# Side-chain replacements in a nanobody directed at CutA

A tryptophan on a β-strand, with tyrosines and charged residues nearby, distinguished the site examined on the divalent-cation tolerance protein CutA from an unclassified Campylobacter. The binder was a 124-residue nanobody. All structures and binding outcomes were computed, and none was measured.

Target sequence: MIVLSTTASKKEAKALGKLLLEKRLVTCVQRLKIKSMYRWENTLCKAKEYLLILKTTKENLNELESIVKANHSYEVPQFVALKADFISKEYKKWLEKECKSVKNSKKNKA

Starting nanobody: QVQLQESGGGLVQAGGSLRLSCTVSGRGFVGIAMGWFRQAAGKGREFVAAMDRRSKKPYHTDSVKGRFTISKDSAKNTMYLQMNSLKPEDTAVYYCAHGESLDDPDDPSEYENWGQGTQVTVSS

Folding the sequences together gives this model.
Amino acid sequence: MIVLSTTASKKEAKALGKLLLEKRLVTCVQRLKIKSMYRWENTLCKAKEYLLILKTTKENLNELESIVKANHSYEVPQFVALKADFISKEYKKWLEKECKSVKNSKKNKA
Amino acid sequence: QVQLQESGGGLVQAGGSLRLSCTVSGRGFVGIAMGWFRQAAGKGREFVAAMDRRSKKPYHTDSVKGRFTISKDSAKNTMYLQMNSLKPEDTAVYYCAHGESLDDPDDPSEYENWGQGTQVTVSS
């Protein structure tokens, strides 16, 4: 699974990414500086933001969303999950290995 | 072009309170970073507080934490600075500003639009 989220600052993006990796909710966090234009509360807005591309498993999506919402500065944070049609075998094995198992979510993990 | 206008300044005794307002007018895109700065006579421009239009989480300089609160009213397109427990050292011209980035909310160079300022004078 690929999950897109966006933060207002580099500091927030780094802190959120570190938290998600430490909890093993994602295997990889990629960060891009972007410019956004959009409508918010009837106002046209422009912003410089940070796009996070998160690599995770389907089993972790619910907990991942919960942690992102709890630790995100935005009132309505972006959380868009995309299913990969194809993942190379060795990449998929690594991705799944480094994410925590939902069965093991009831056990303490390092 | 987007224009900013401060209001709510004035003379107040130490320990008193004021609420500053910043209203946005004009056409165009508004930056999501909203900030308050102040400038005392003979000094540089000092960061006071900032927030993102999409967030309730504020940024405050240490000297005003617990006394000043930044907030917004999106229906009126207005930002506020509630100033409580005012001290003579809070005397300054207060400026509102808007910018596109919250990477360095305390850096005035991150803000592209500025108001003309409103005077706050705190008497001892």

Numbering runs sequentially along each chain, without an antibody scheme. Every replacement was made in the nanobody and compared with the running best.

## Step 1: Phe29Tyr and Lys56Ile

The takeaway for Phe29Tyr with Lys56Ile was that predicted binding improved. In CDR1, tyrosine kept the phenylalanine's packing against target Met37, Leu44, Cys45 and Lys46. In CDR2, Ile56 only grazed target Glu75, which lysine had lain against. Binder Ile32 also exchanged target Cys45 for Tyr74. These shifts did not clearly explain the gain. Both replacements were carried forward.

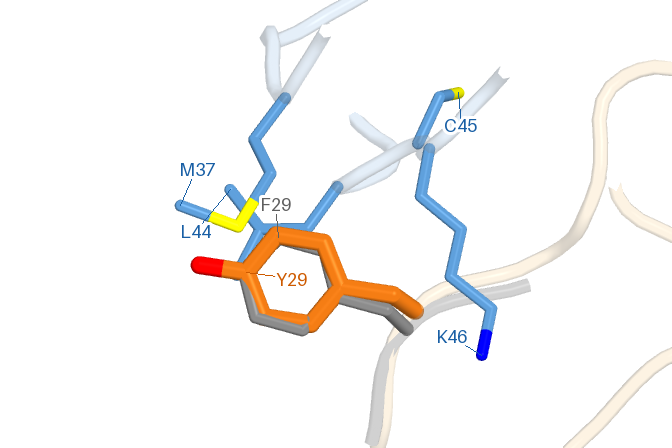
Phe29Tyr beside target Met37, Leu44, Cys45 and Lys46, with the old side chain gray, the new one orange and target residues blue. In every panel, a dashed line is a polar contact in that particular model; the description keeps to bonds found in a majority of the models.

## Step 2: Ile32Asn and Asp52Ser

When it came to Ile32Asn with Asp52Ser, modelled binding got better. Asn32 in CDR1 retained the backbone hydrogen bond to target Lys46 and the packing on Ala47, while adding hydrogen bonds to Tyr38 and Tyr74. Ser52 in CDR2 largely gave up the aspartate's contact with Tyr74. An amide plausibly suited the tyrosine hydroxyls, although neither replacement was tested alone. Both were kept.

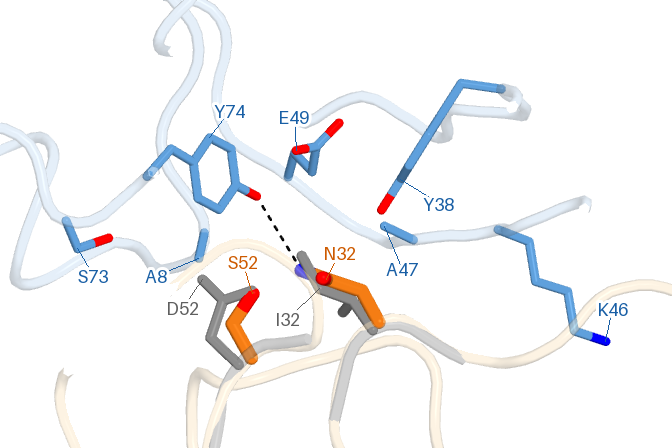
Ile32Asn and Asp52Ser near target Tyr38, Lys46, Ala47 and Tyr74.

## Step 3: Arg54Thr and Asp103Glu

Per the model, Arg54Thr with Asp103Glu probably impaired recognition severely, and no reliable complex emerged. Arg54 in CDR2 had lain against target Tyr38, Trp40 and Tyr74, formed a salt bridge with Glu49 and bonded backbone to backbone with Glu75. Asp103 in CDR3 had hydrogen-bonded to target Tyr50 and the Lys10 backbone. Threonine lacks arginine's reach and charge, a likely contributor. The pair was discarded.

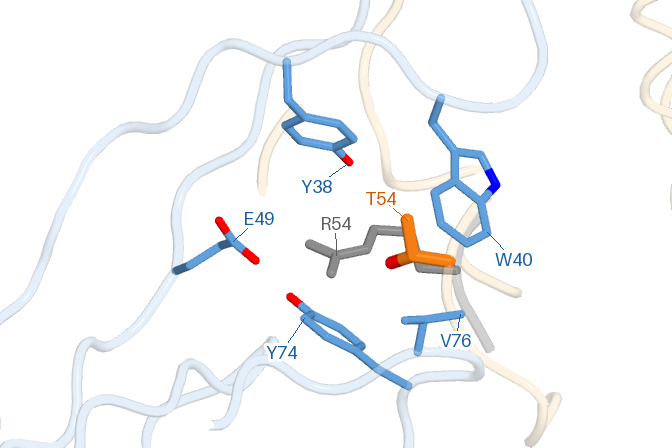
Arg54Thr among target Tyr38, Trp40, Glu49, Tyr74 and Val76.

## Step 4: Glu100Asp and Asp103Glu

Glu100Asp with Asp103Glu, both in CDR3, sent predicted affinity down. Asp100 preserved the packing along target Lys46 to Lys48, the Lys46 salt bridge and the Lys48 backbone bond. The longer Glu103 reached target Ser9 and the Lys10 and Lys11 backbones but lost Tyr50, suggesting that charge alone was insufficient there. Neither was retained.

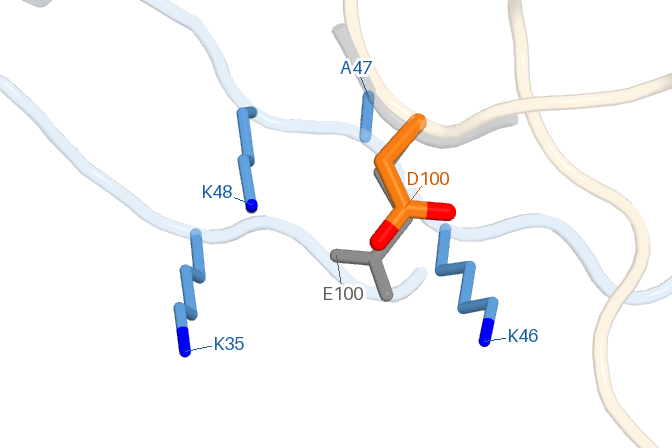
Glu100Asp beside target Lys35, Lys46, Ala47 and Lys48.

## Step 5: Tyr29Ile and Asp103Thr

Modelling Tyr29Ile with Asp103Thr suggested poorer binding. Ile29 touched the same target residues as tyrosine, though without its flat ring. Thr103 held the target Lys10 backbone but, like glutamate, lost both the hydrogen bond and the packing with Tyr50. The running best was unchanged.

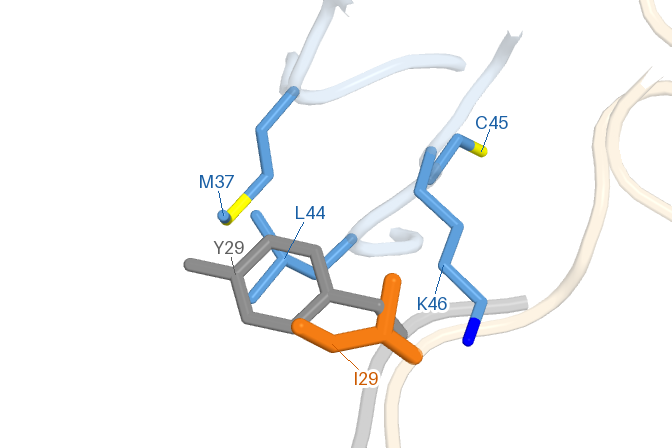
Tyr29Ile against target Met37, Leu44, Cys45 and Lys46.

## Step 6: Val30Thr and Ser52Glu

With Val30Thr and Ser52Glu, predicted binding deteriorated. Thr30 in CDR1 kept the backbone bonds to target Leu44 and Lys46 but lost valine's packing on Thr43, perhaps because a hydroxyl displaced a methyl. Glu52 settled against target Tyr74, whose hydrogen bond passed from binder Asn32 to Arg54. The pair was dropped.

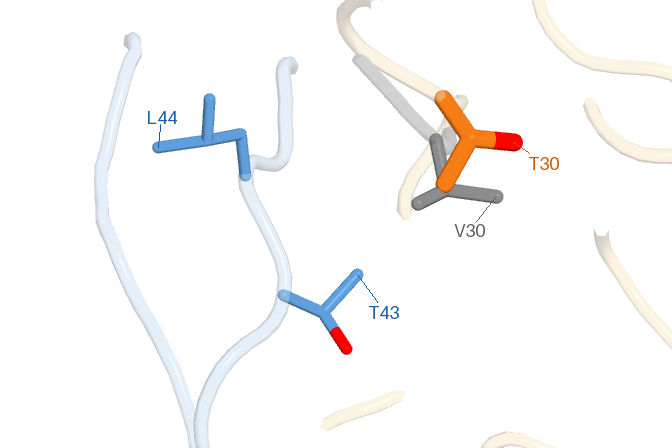
Val30Thr beside target Thr43 and Leu44.

## Step 7: Ser55Gly and Glu100Asp

For Ser55Gly with Glu100Asp, computed binding got worse. Glycine removed the CDR2 hydroxyl that had bonded to the target Ser73 backbone, and a new backbone bond from binder Ile56 to Ser73 apparently did not compensate. Asp100 kept its salt bridge but lost contact with target Ala47. Neither replacement advanced.

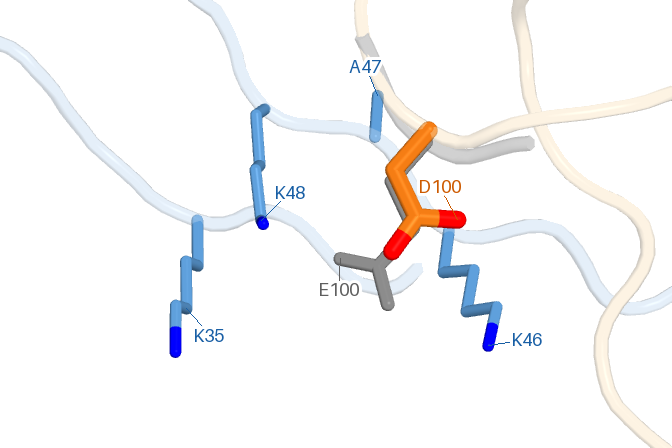
Glu100Asp near target Lys35, Lys46, Ala47 and Lys48.

## Step 8: Val30Ile and Ile56Lys

According to the model, Val30Ile with Ile56Lys probably enhanced recognition. Ile30 kept valine's backbone bonds and offered a larger nonpolar surface to target Thr43. The restored Lys56 only brushed target Ser73 and Glu75, and binder Glu100 lost its salt bridge to Lys46. Fuller packing may have helped, but the contacts left the cause unresolved. This variant became the running best.

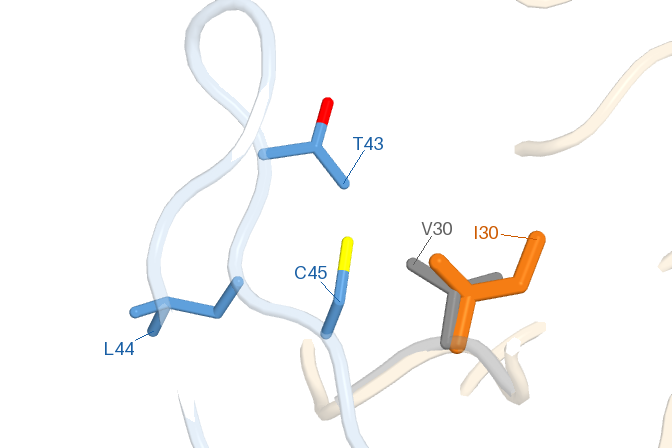
Val30Ile beside target Thr43, Leu44 and Cys45.

## Step 9: Arg54Ile and Glu100Trp

Predicted affinity fell sharply with Arg54Ile and Glu100Trp, and the binder could not be placed reliably. Isoleucine could not reproduce arginine's salt bridge to target Glu49, while tryptophan put a bulky ring where glutamate had followed target Lys46 to Lys48. Either could have been responsible, and both were rejected.

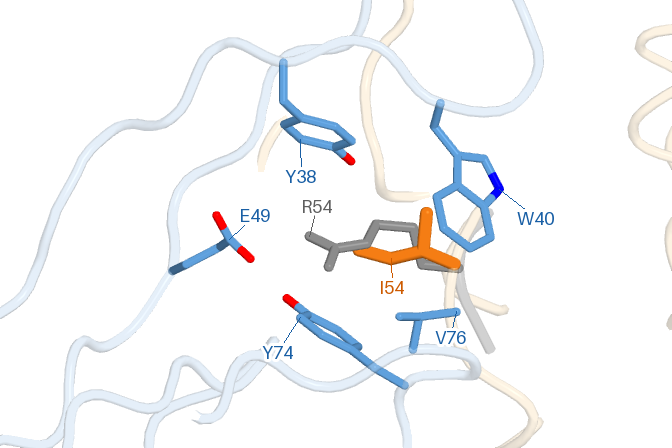
Arg54Ile near target Tyr38, Trp40, Glu49, Tyr74 and Val76.

## Step 10: Pro58Thr and Pro105Ala

Evaluating Pro58Thr with Pro105Ala suggested essentially unchanged binding. Neither the CDR2 nor the CDR3 position touched the target consistently, before or after, which probably explained the tolerance. The running best kept its prolines.

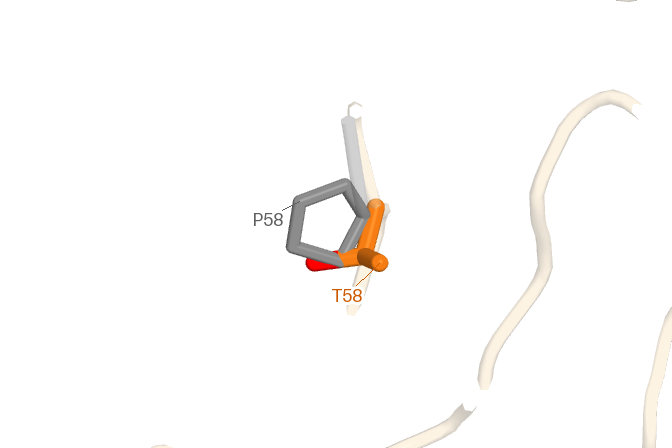
Pro58Thr, with no target residue close enough to be drawn.

## Step 11: Tyr29Phe and Ser55Gly

The result for Tyr29Phe with Ser55Gly was weaker predicted binding. Phenylalanine preserved the contacts at position 29. Glycine again lost the side-chain bond to target Ser73, along with close packing on Ser73 and Tyr74, and binder Arg53 lost its backbone bond to Trp40. The repeated decline with Gly55 implicated the serine without isolating it. Neither change was kept.

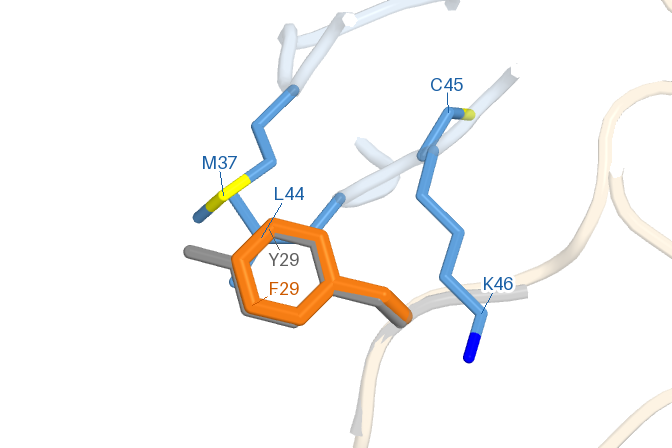
Tyr29Phe against target Met37, Leu44, Cys45 and Lys46.

## Step 12: Gly31Ile and Ser101Lys

As for Gly31Ile with Ser101Lys, modelled binding got far worse, leaving no dependable pose. Gly31 in CDR1 had skimmed target Lys46, and Ser101 in CDR3 had rested on Lys48. Isoleucine may have crowded the loop, and lysine may have met like charge. The pair was set aside.

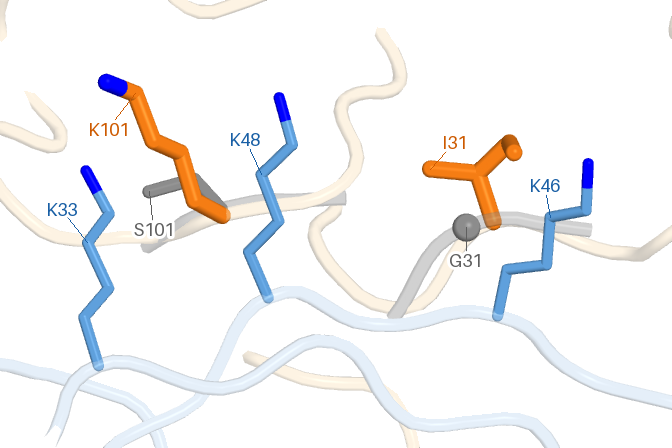
Gly31Ile and Ser101Lys near target Lys33, Lys46 and Lys48.

## Step 13: Tyr29Arg and Lys56Arg

In the model, Tyr29Arg with Lys56Arg probably impaired recognition greatly. Arg29 lost target Cys45 and brought positive charge close to Lys46, a plausible source of repulsion. Salt bridges gained from Arg56 to target Glu75 and from binder Glu100 to Lys46 did not rescue the variant, which was discarded.

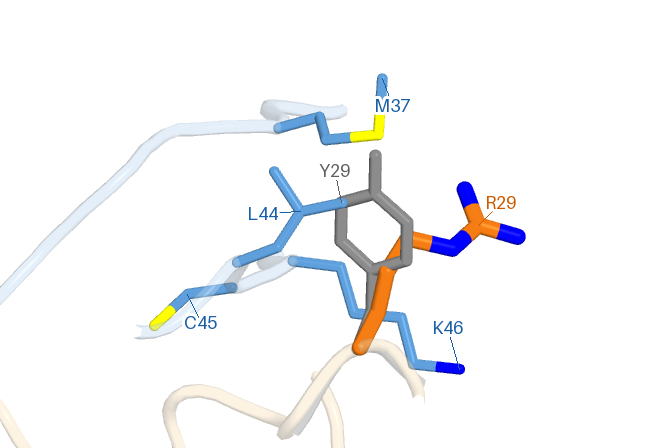
Tyr29Arg beside target Met37, Leu44, Cys45 and Lys46.

## Step 14: Ser101Asn and Glu112Ser

Ser101Asn with Glu112Ser lowered predicted affinity. Both CDR3 positions disengaged: Asn101 lost the packing on target Lys48, and Ser112 lost the salt bridge to Lys46. Binder Glu100 regained its own bridge to Lys46, apparently an inadequate substitute. The running best stood.

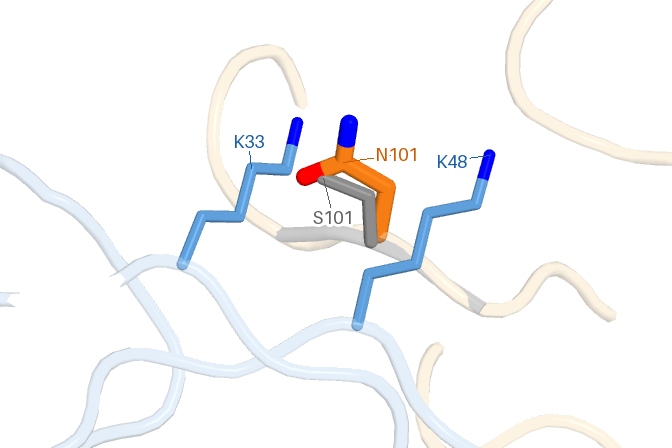
Ser101Asn near target Lys33 and Lys48.

## Step 15: Tyr29Val and Glu112Asn

Calculations on Tyr29Val with Glu112Asn suggested poorer binding. The shorter valine no longer reached target Met37, and neutral Asn112 lost the Lys46 salt bridge, which Glu100 again took up. Binder Asn32 switched its hydrogen bond from target Tyr74 to Tyr38. Neither replacement was adopted.

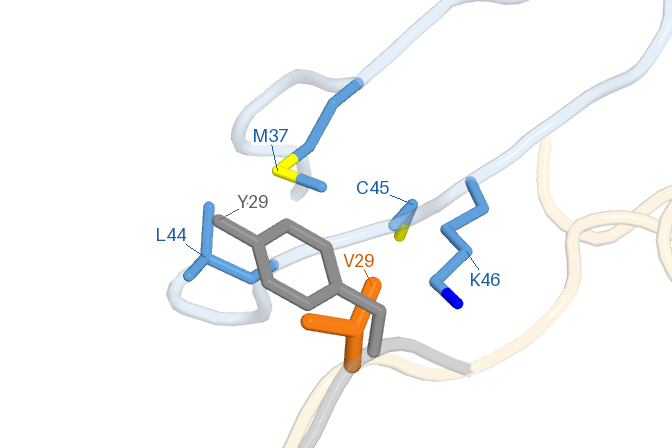
Tyr29Val beside target Met37, Leu44, Cys45 and Lys46.

## Step 16: Tyr29His and Leu102Ser

With Tyr29His and Leu102Ser, predicted binding deteriorated markedly, and no trustworthy complex formed. Histidine offered a smaller, more polar ring to the patch around target Met37 and Leu44. Leu102 in CDR3 had only grazed target Ala8 and Ser9, though it may have supported its loop. Both were rejected.

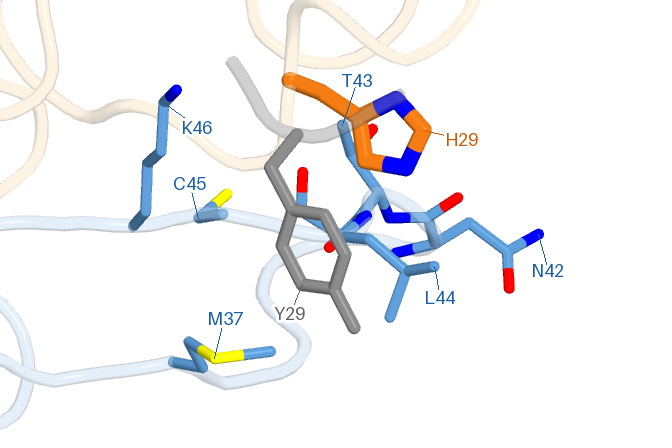
Tyr29His, laid onto the earlier design's pose, near target Met37 and Asn42 through Lys46.

## The resulting design

The best design came from step 8 and differed from the start by Phe29Tyr, Val30Ile, Ile32Asn and Asp52Ser. It was predicted to bind far better than the starting nanobody, with moderate confidence in the modelled interface.

Final nanobody: QVQLQESGGGLVQAGGSLRLSCTVSGRGYIGNAMGWFRQAAGKGREFVAAMSRRSKKPYHTDSVKGRFTISKDSAKNTMYLQMNSLKPEDTAVYYCAHGESLDDPDDPSEYENWGQGTQVTVSS

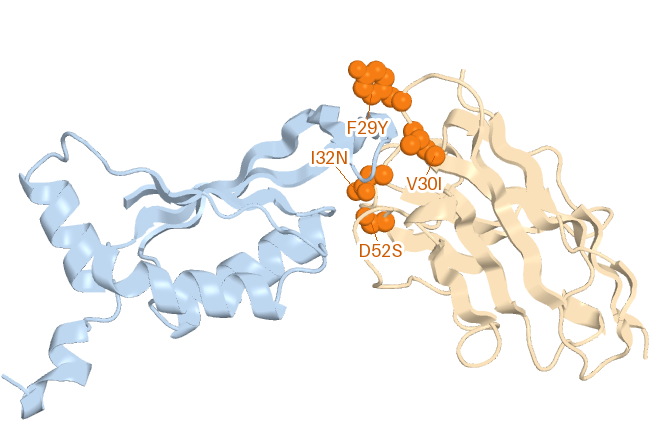
The final complex, with the target pale blue, the binder pale orange and side chains differing from the start as orange spheres.

## What the predictions favored

Because replacements came in pairs, these preferences are inferences. Along the target strand from Thr43 to Lys48, the predictions favored backbone bonding by binder positions 30, 32 and 100. They also favored tyrosine at 29 over target Met37 and Leu44, a branched nonpolar residue at 30 against Thr43, and asparagine at 32 near Tyr74.

In CDR2, they favored Arg54 among the target's aromatic rings and paired with Glu49, alongside small serines at 52 and 55, the latter bonding to Ser73. In CDR3, they favored Glu100 and Ser101 against target Lys48, Asp103 at Tyr50, and Glu112 opposite Lys46. Framework Lys72 and Ser74, never varied, engaged target Glu75 and Glu41.

The predictions argued against removing Arg54, adding positive charge near target Lys46 or Lys48, putting smaller or more polar side chains at 29, and adding bulk at 31 or 100.